Biochemist: The target is phosphoribosylpyrophosphate synthetase from Acidimicrobiales, possibly just one domain of it: MDSPDTVTDAVKLLAAEGYGEDFELVGGVLQWGDRQATCTVGDVQVERLYRFEGPSDPGDEMIVFGLYDPASDTRGTLASGFGPSADPEVLDHLVGLTTRYRPMP

The starting design is a nanobody: QLQLVESGGGLVQAGGSMRLSCAASGSGDFLWTGWHRQAPGKQRELVAAIIDGGAIYDDSVKGRFTISRDNTKNTVYLQMNSLKVEDTAVYYCARLDSTGSGFETYWGQGTQVTVSS

Backbone model:
Amino acid sequence: MDSPDTVTDAVKLLAAEGYGEDFELVGGVLQWGDRQATCTVGDVQVERLYRFEGPSDPGDEMIVFGLYDPASDTRGTLASGFGPSADPEVLDHLVGLTTRYRPMP
Amino acid sequence: QLQLVESGGGLVQAGGSMRLSCAASGSGDFLWTGWHRQAPGKQRELVAAIIDGGAIYDDSVKGRFTISRDNTKNTVYLQMNSLKVEDTAVYYCARLDSTGSGFETYWGQGTQVTVSS
């Protein structure tokens, strides 16, 4: 079973599946719609998760989420670095998100 | 099939120390491994995790808790110092593994840590 090979392919796949908003994580807040819409990162559900290694450095991992905000009924994509060069505060939020990924019981 | 087994919990007085261990049985590629806790009446929360490139900690435990991993024993440790009554919780070892085309979170059985005044 094939998964997307790149971050770009994952974002395209997720957009086709209804994760059309482009989420940005700033200080524990997800923003979209040219920063007109926001929600708290702790309140979203994690419905999709992909991981990609960097092209030349194994420590340059990227992670891509398909997220759902129930308060606004909005689905979107968050892509972020997940390696040693990433901001530690951002990494803390990303780990928190991955703990809420809900595999089938 | 990955299994995670915690040990090291128990009763300790405030100001004391305790070391939790989490032995993993099985191989696999993981995104993170670490510890969560759940106090009575509260939601499970992240305490500490190891990722490629370092460790992260909840603000409430920074400077008091240290997470580490022994590569040769496939075991993760949580050293808890300067324990407070509010650290009382069931502590769960957890790991997020790759599973074919997806991911799976594995949880240990939990170990009770009780900090008395």

How does it sit on the target?

Structural biologist: It has no reliably predicted placement. All structures and binding outcomes here are computed, not measured, and may be mistaken. Residues are numbered sequentially along each chain, without an antibody scheme, and substitutions are always in the binder.

Biochemist: Is the Thr105Arg variant a poorer binder than the starting design?

Structural biologist: Yes, it is predicted to be poorer. This CDR3 position trades a small hydroxyl side chain for a long, positive one, but neither design docks clearly enough to show why that hurts.

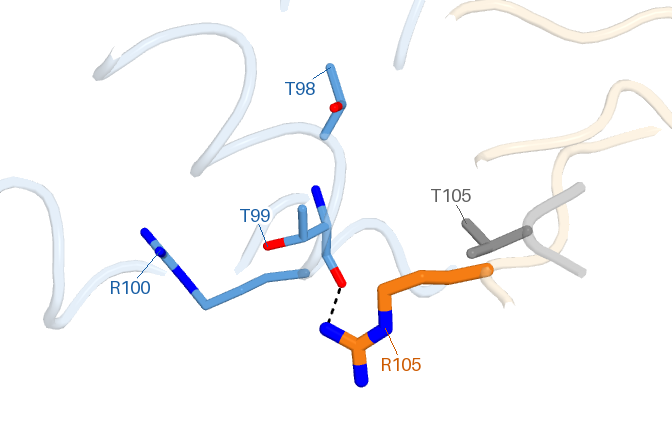
Thr105Arg, with the old side chain gray, the new one orange, and target Thr98, Thr99 and Arg100 blue. In every panel, a dashed line is a polar contact in that particular model; the text follows the consensus of the predictions, so the two can differ.

Biochemist: What consequence does Ile51Ser have for binding?

Structural biologist: Essentially none is predicted, so the start remains the running best. CDR2 loses a hydrophobic side chain, with no dependable contacts to compare.

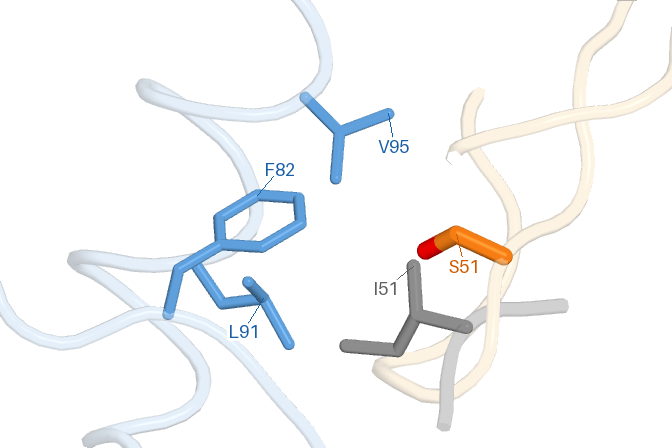
Ile51Ser with target Phe82, Leu91 and Val95.

Biochemist: How does Phe103His affect affinity?

Structural biologist: Predicted affinity decreases. The CDR3 ring becomes smaller and more polar, and the binder's placement stays unresolved.

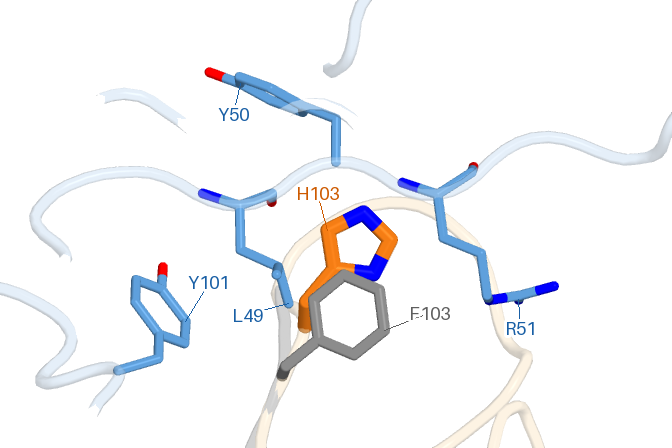
Phe103His with target Leu49, Tyr50, Arg51 and Tyr101.

Biochemist: Does pairing Asp29Phe with Ile56Thr make a poorer binder?

Structural biologist: Yes, according to the prediction. CDR1 exchanges a charge for a ring while CDR2 becomes more polar. Without a settled pose or separate variants, neither can take the blame.

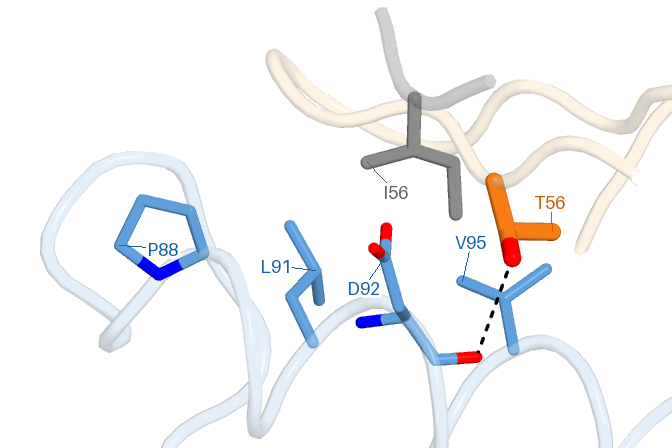
Ile56Thr with target Pro88, Leu91, Asp92 and Val95.

Biochemist: What does Phe103Asn do to binding?

Structural biologist: Modelled binding becomes weaker. A small amide replaces the CDR3 ring, again with no trustworthy contacts to explain the loss.

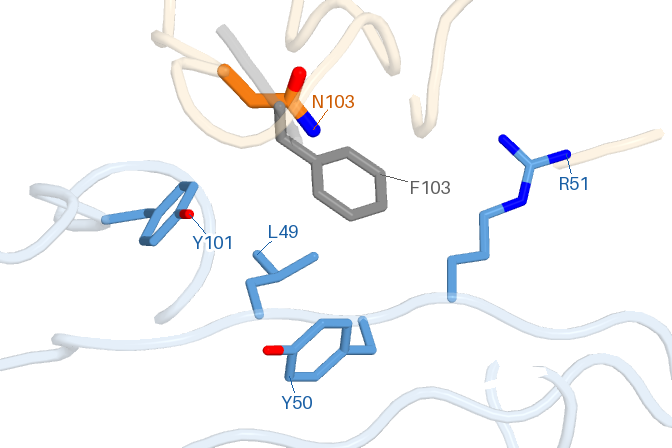
Phe103Asn with target Leu49, Tyr50, Arg51 and Tyr101.

Biochemist: And the effect of Phe103Asp on affinity?

Structural biologist: Computed affinity decreases. The docking remains uncertain, though polar replacements at this position seem to suit the starting design poorly.

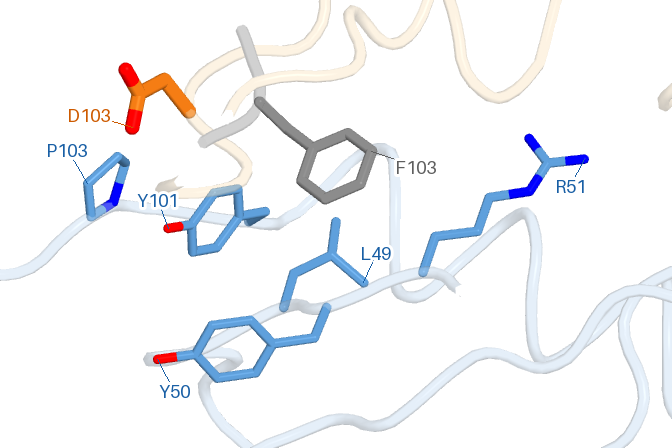
Phe103Asp with target Leu49, Tyr50, Arg51, Tyr101 and Pro103.

Biochemist: Is the Leu96Phe variant a poorer binder than the running best?

Structural biologist: No, it is predicted to be better, and it becomes the running best. The binder now adopts a definite pose, with Phe96 of CDR3 against target Leu49 and Thr98. The broader ring plausibly covers nonpolar surface that leucine cannot reach.

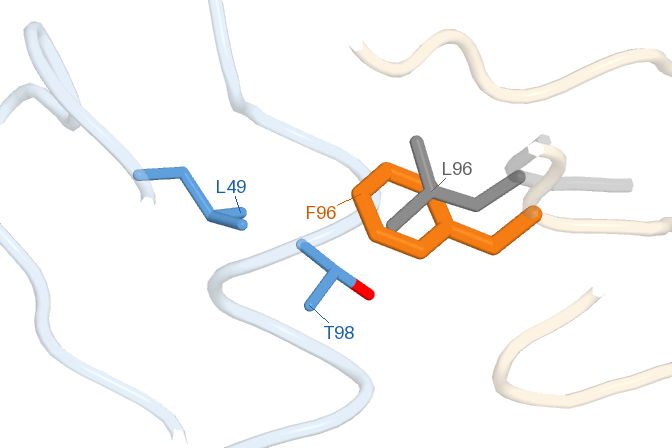
Leu96Phe with target Leu49 and Thr98.

Biochemist: With Phe96 in place, what follows from Ile51Asp?

Structural biologist: Predicted binding becomes much weaker. Binder Ile51 rests against target Phe82, Gly83 and Leu91, and with aspartate the pose is lost. Burying a charge there is probably costly. Serine may have seemed harmless earlier because there was no settled interface to disrupt.

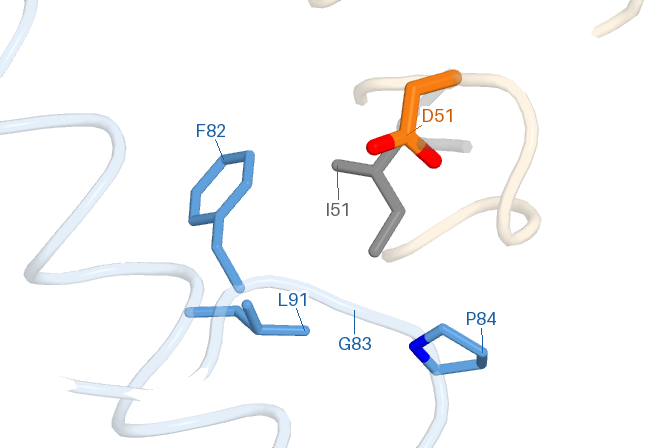
Ile51Asp, laid onto the earlier pose, with target Phe82, Gly83, Pro84 and Leu91.

Biochemist: How do Leu31Phe and Ile51Asn together affect affinity?

Structural biologist: Predicted affinity falls sharply. Leu31 in CDR1 lies against target Arg51, and binder Ile51 covers its hydrophobic patch, but the variant has no clear placement. Added bulk at 31, polarity at 51, or both could be responsible.

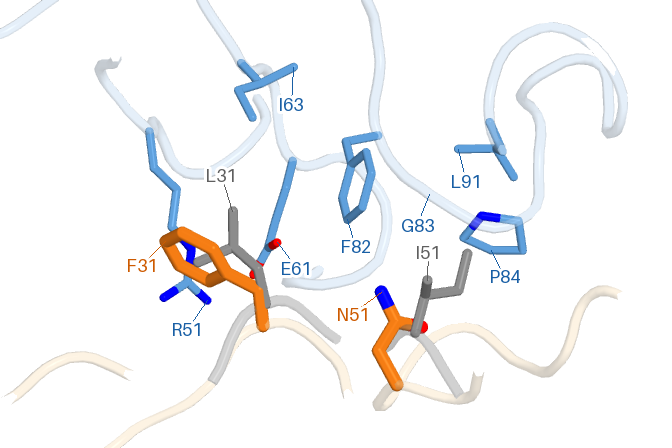
Leu31Phe and Ile51Asn, laid onto the earlier pose, with target residues including Arg51, Phe82 and Leu91.

Biochemist: Does Trp32Asn give a poorer binder?

Structural biologist: Yes, a far poorer one in the prediction. Trp32 in CDR1 nestles against target Phe82, Val95 and Thr99 and hydrogen-bonds to Thr98. Asparagine can form hydrogen bonds but lacks the broad ring, which may be why no firm pose survives.

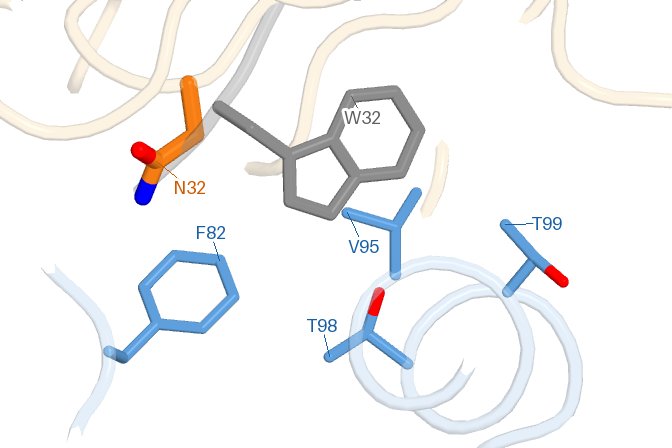
Trp32Asn, laid onto the earlier pose, with target Phe82, Val95, Thr98 and Thr99.

Biochemist: What consequence does Asp29Gln have?

Structural biologist: Predicted binding is about unchanged, and Asp29 stays. This CDR1 aspartate forms a salt bridge with target Arg51, whereas glutamine makes no lasting contact. The bridge apparently adds little, perhaps because water competes for both charges.

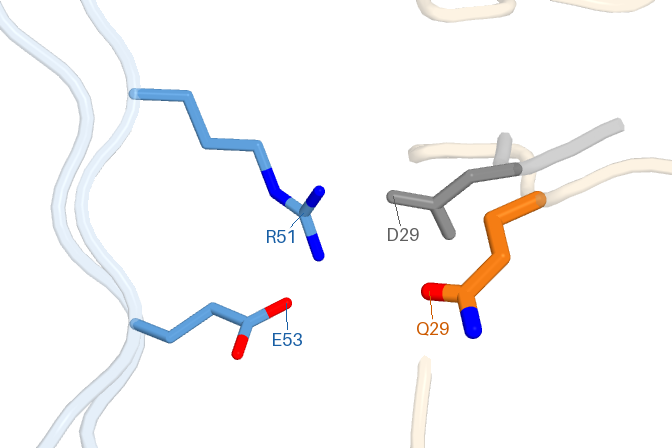
Asp29Gln with target Arg51 and Glu53.

Biochemist: Evaluate the effect of Phe96Gln on affinity.

Structural biologist: Expected affinity decreases. The ring's packing against target Leu49 and Thr98 goes, and the placement becomes uncertain. With leucine also inferior, this site seems to prefer an aromatic surface.

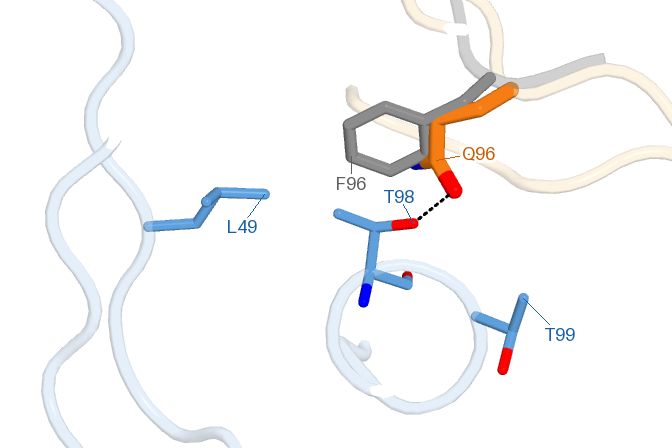
Phe96Gln with target Leu49, Thr98 and Thr99.

Biochemist: Is the Leu31Arg variant poorer than the running best?

Structural biologist: Yes, it is predicted to bind far more poorly. Leucine's contact with target Arg51 gives way to an unresolved pose. Bringing another positive charge beside that arginine is probably unfavorable.

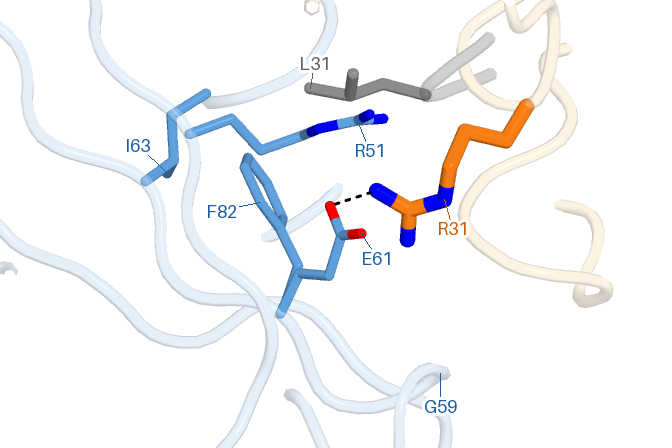
Leu31Arg with target Arg51, Gly59, Glu61, Ile63 and Phe82.

Biochemist: What happens to binding with Trp32Leu?

Structural biologist: It becomes much weaker in the model, with no dependable docking. Leucine cannot hydrogen-bond to target Thr98 and is probably too small to span Phe82, Val95 and Thr99. Taken with asparagine, this suggests that neither polarity nor hydrophobicity alone replaces tryptophan.

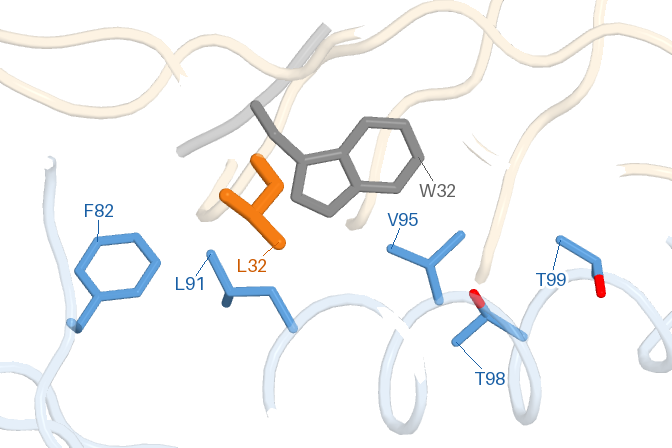
Trp32Leu with target Phe82, Leu91, Val95, Thr98 and Thr99.

Biochemist: How does Asp52Ser affect affinity?

Structural biologist: Predicted affinity increases, making this the running best. Asp52 in CDR2 sits close to target Glu61, another negative charge. Neutral serine instead hydrogen-bonds to the backbone of target Pro58. Relief of repulsion, the new bond, or both may account for the gain.

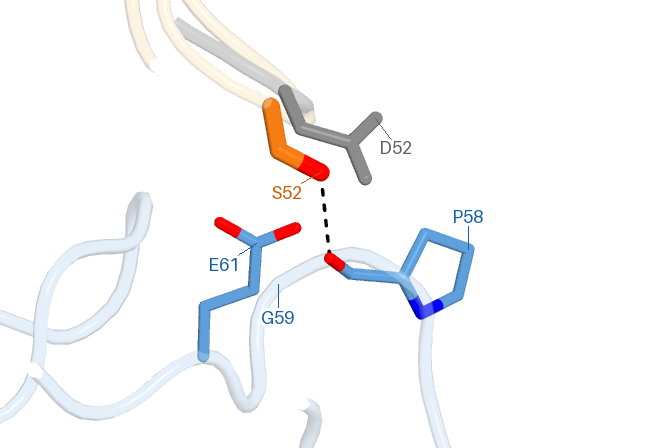
Asp52Ser with target Pro58, Gly59 and Glu61.

Biochemist: Do Ser52Gly and Gly54Ile together make a poorer binder?

Structural biologist: No, a better one is predicted, and both CDR2 substitutions carry forward. Gly52 gives up the bond to target Pro58 and only grazes Pro84. Binder position 54, previously without a stable contact, now presses isoleucine against that same Pro84, while binder Ile51 loses touch with target Gly83. The new hydrophobic packing may outweigh the losses, but the two contributions cannot be separated.

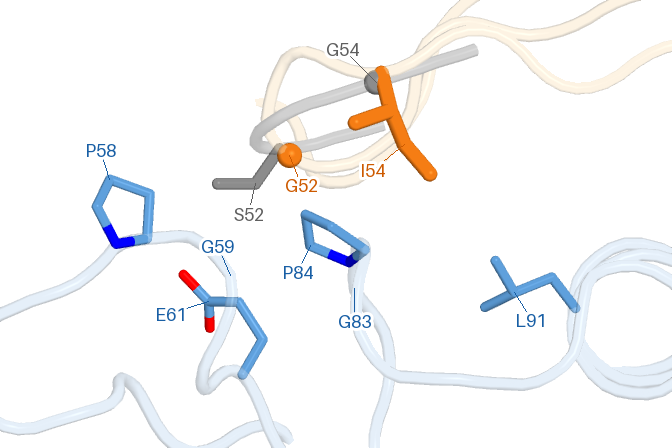
Ser52Gly and Gly54Ile with target residues including Pro58, Glu61, Gly83 and Pro84.

Biochemist: What does Leu31Gln do to binding?

Structural biologist: Computed binding becomes much weaker. Binder Leu31 now touches target Arg51 and Phe82, and glutamine leaves the pose undefined. Since a neutral polar residue fares badly too, arginine's trouble probably goes beyond charge to the loss of nonpolar packing.

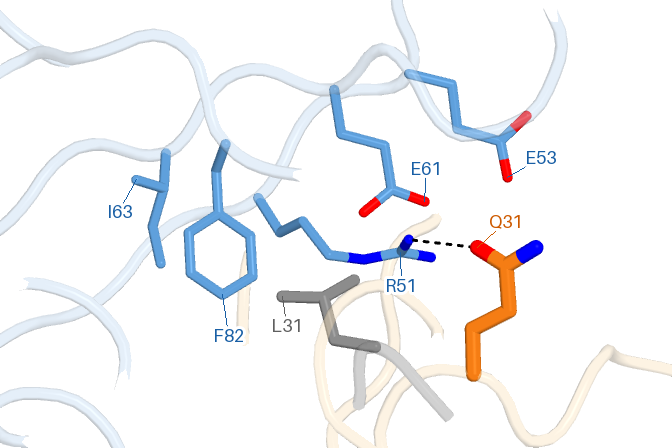
Leu31Gln with target Arg51, Glu53, Glu61, Ile63 and Phe82.

Biochemist: What is the effect of Phe103Gly on affinity?

Structural biologist: Predicted affinity increases, and this becomes the running best. Phenylalanine lies against target Leu49 and Arg51, whereas glycine only brushes Leu49, Tyr101 and Pro103. Target Arg51 changes partners, gaining hydrogen bonds from binder Ser98 and the Gly100 backbone while losing binder Asp29 and Leu31. That leucine now meets target Glu61.

Removing the ring may give CDR3 the room and flexibility to close around the arginine. The earlier polar replacements lack glycine's backbone freedom, though they also belong to a design with no settled pose.

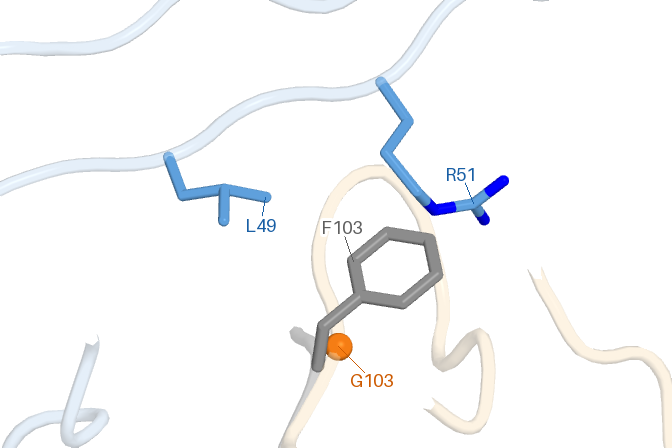
Phe103Gly with target Leu49 and Arg51.

Biochemist: Is the variant with Ser101Phe and Gly102Trp a poorer binder?

Structural biologist: Yes, it is predicted to be far poorer, so neither is kept. In CDR3, Ser101 hydrogen-bonds to target Ser3 and pairs backbone to backbone with target Arg51, which the binder's Gly102 backbone also binds. In the variant, Phe101 leans on target Met1 and Ser3, and Trp102 merely skims target Leu49, Tyr101 and Pro103. Those hydrogen bonds vanish, as does the one from binder Gly100, although binder Ile56 gains contact with target Asp92. One or both bulky rings probably distort the loop.

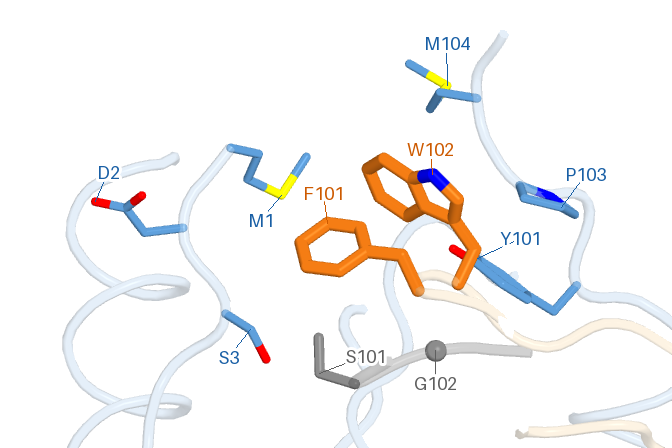
Ser101Phe and Gly102Trp, with the old binder laid onto the new pose, near target residues including Met1, Ser3, Tyr101 and Pro103.

Biochemist: Which design is best overall?

Structural biologist: The one carrying Asp52Gly, Gly54Ile, Leu96Phe and Phe103Gly relative to the start. It is predicted to bind far better, with a confidently modelled interface: QLQLVESGGGLVQAGGSMRLSCAASGSGDFLWTGWHRQAPGKQRELVAAIIGGIAIYDDSVKGRFTISRDNTKNTVYLQMNSLKVEDTAVYYCARFDSTGSGGETYWGQGTQVTVSS

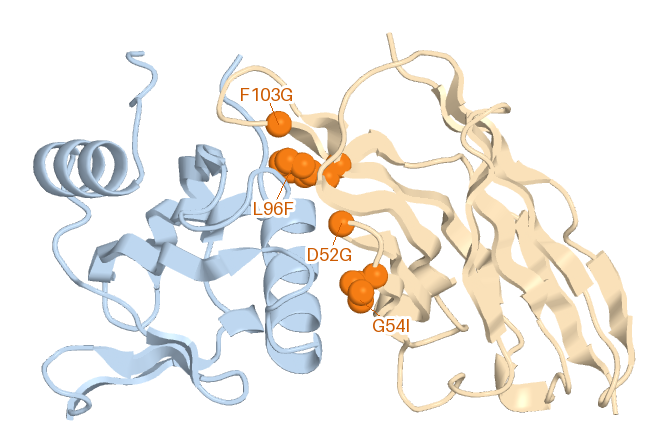
The final complex, with the target pale blue, the binder pale orange, and side chains that differ from the start as orange spheres.

Biochemist: What does this target want from a binder?

Structural biologist: The predictions favor hydrophobic cover for the surface around target Leu49, Phe82, Leu91 and Val95. On the binder, that means tryptophan at 32, phenylalanine at 96, and aliphatic side chains at 31 and 51. Isoleucine at 54, paired with glycine at 52, extends the cover to target Pro84. Binder Ile56 and Thr105 and framework residues Leu46 and Trp107 meet the target's helical residues, though their individual worth is less clear.

They also favor small CDR3 residues from 100 to 103, where the binder's backbone hydrogen-bonds to target Arg51. They disfavor polar or charged replacements in the hydrophobic patch, a smaller residue at 32, a negative charge at 52 beside target Glu61, and bulky rings placed together at 101 and 102.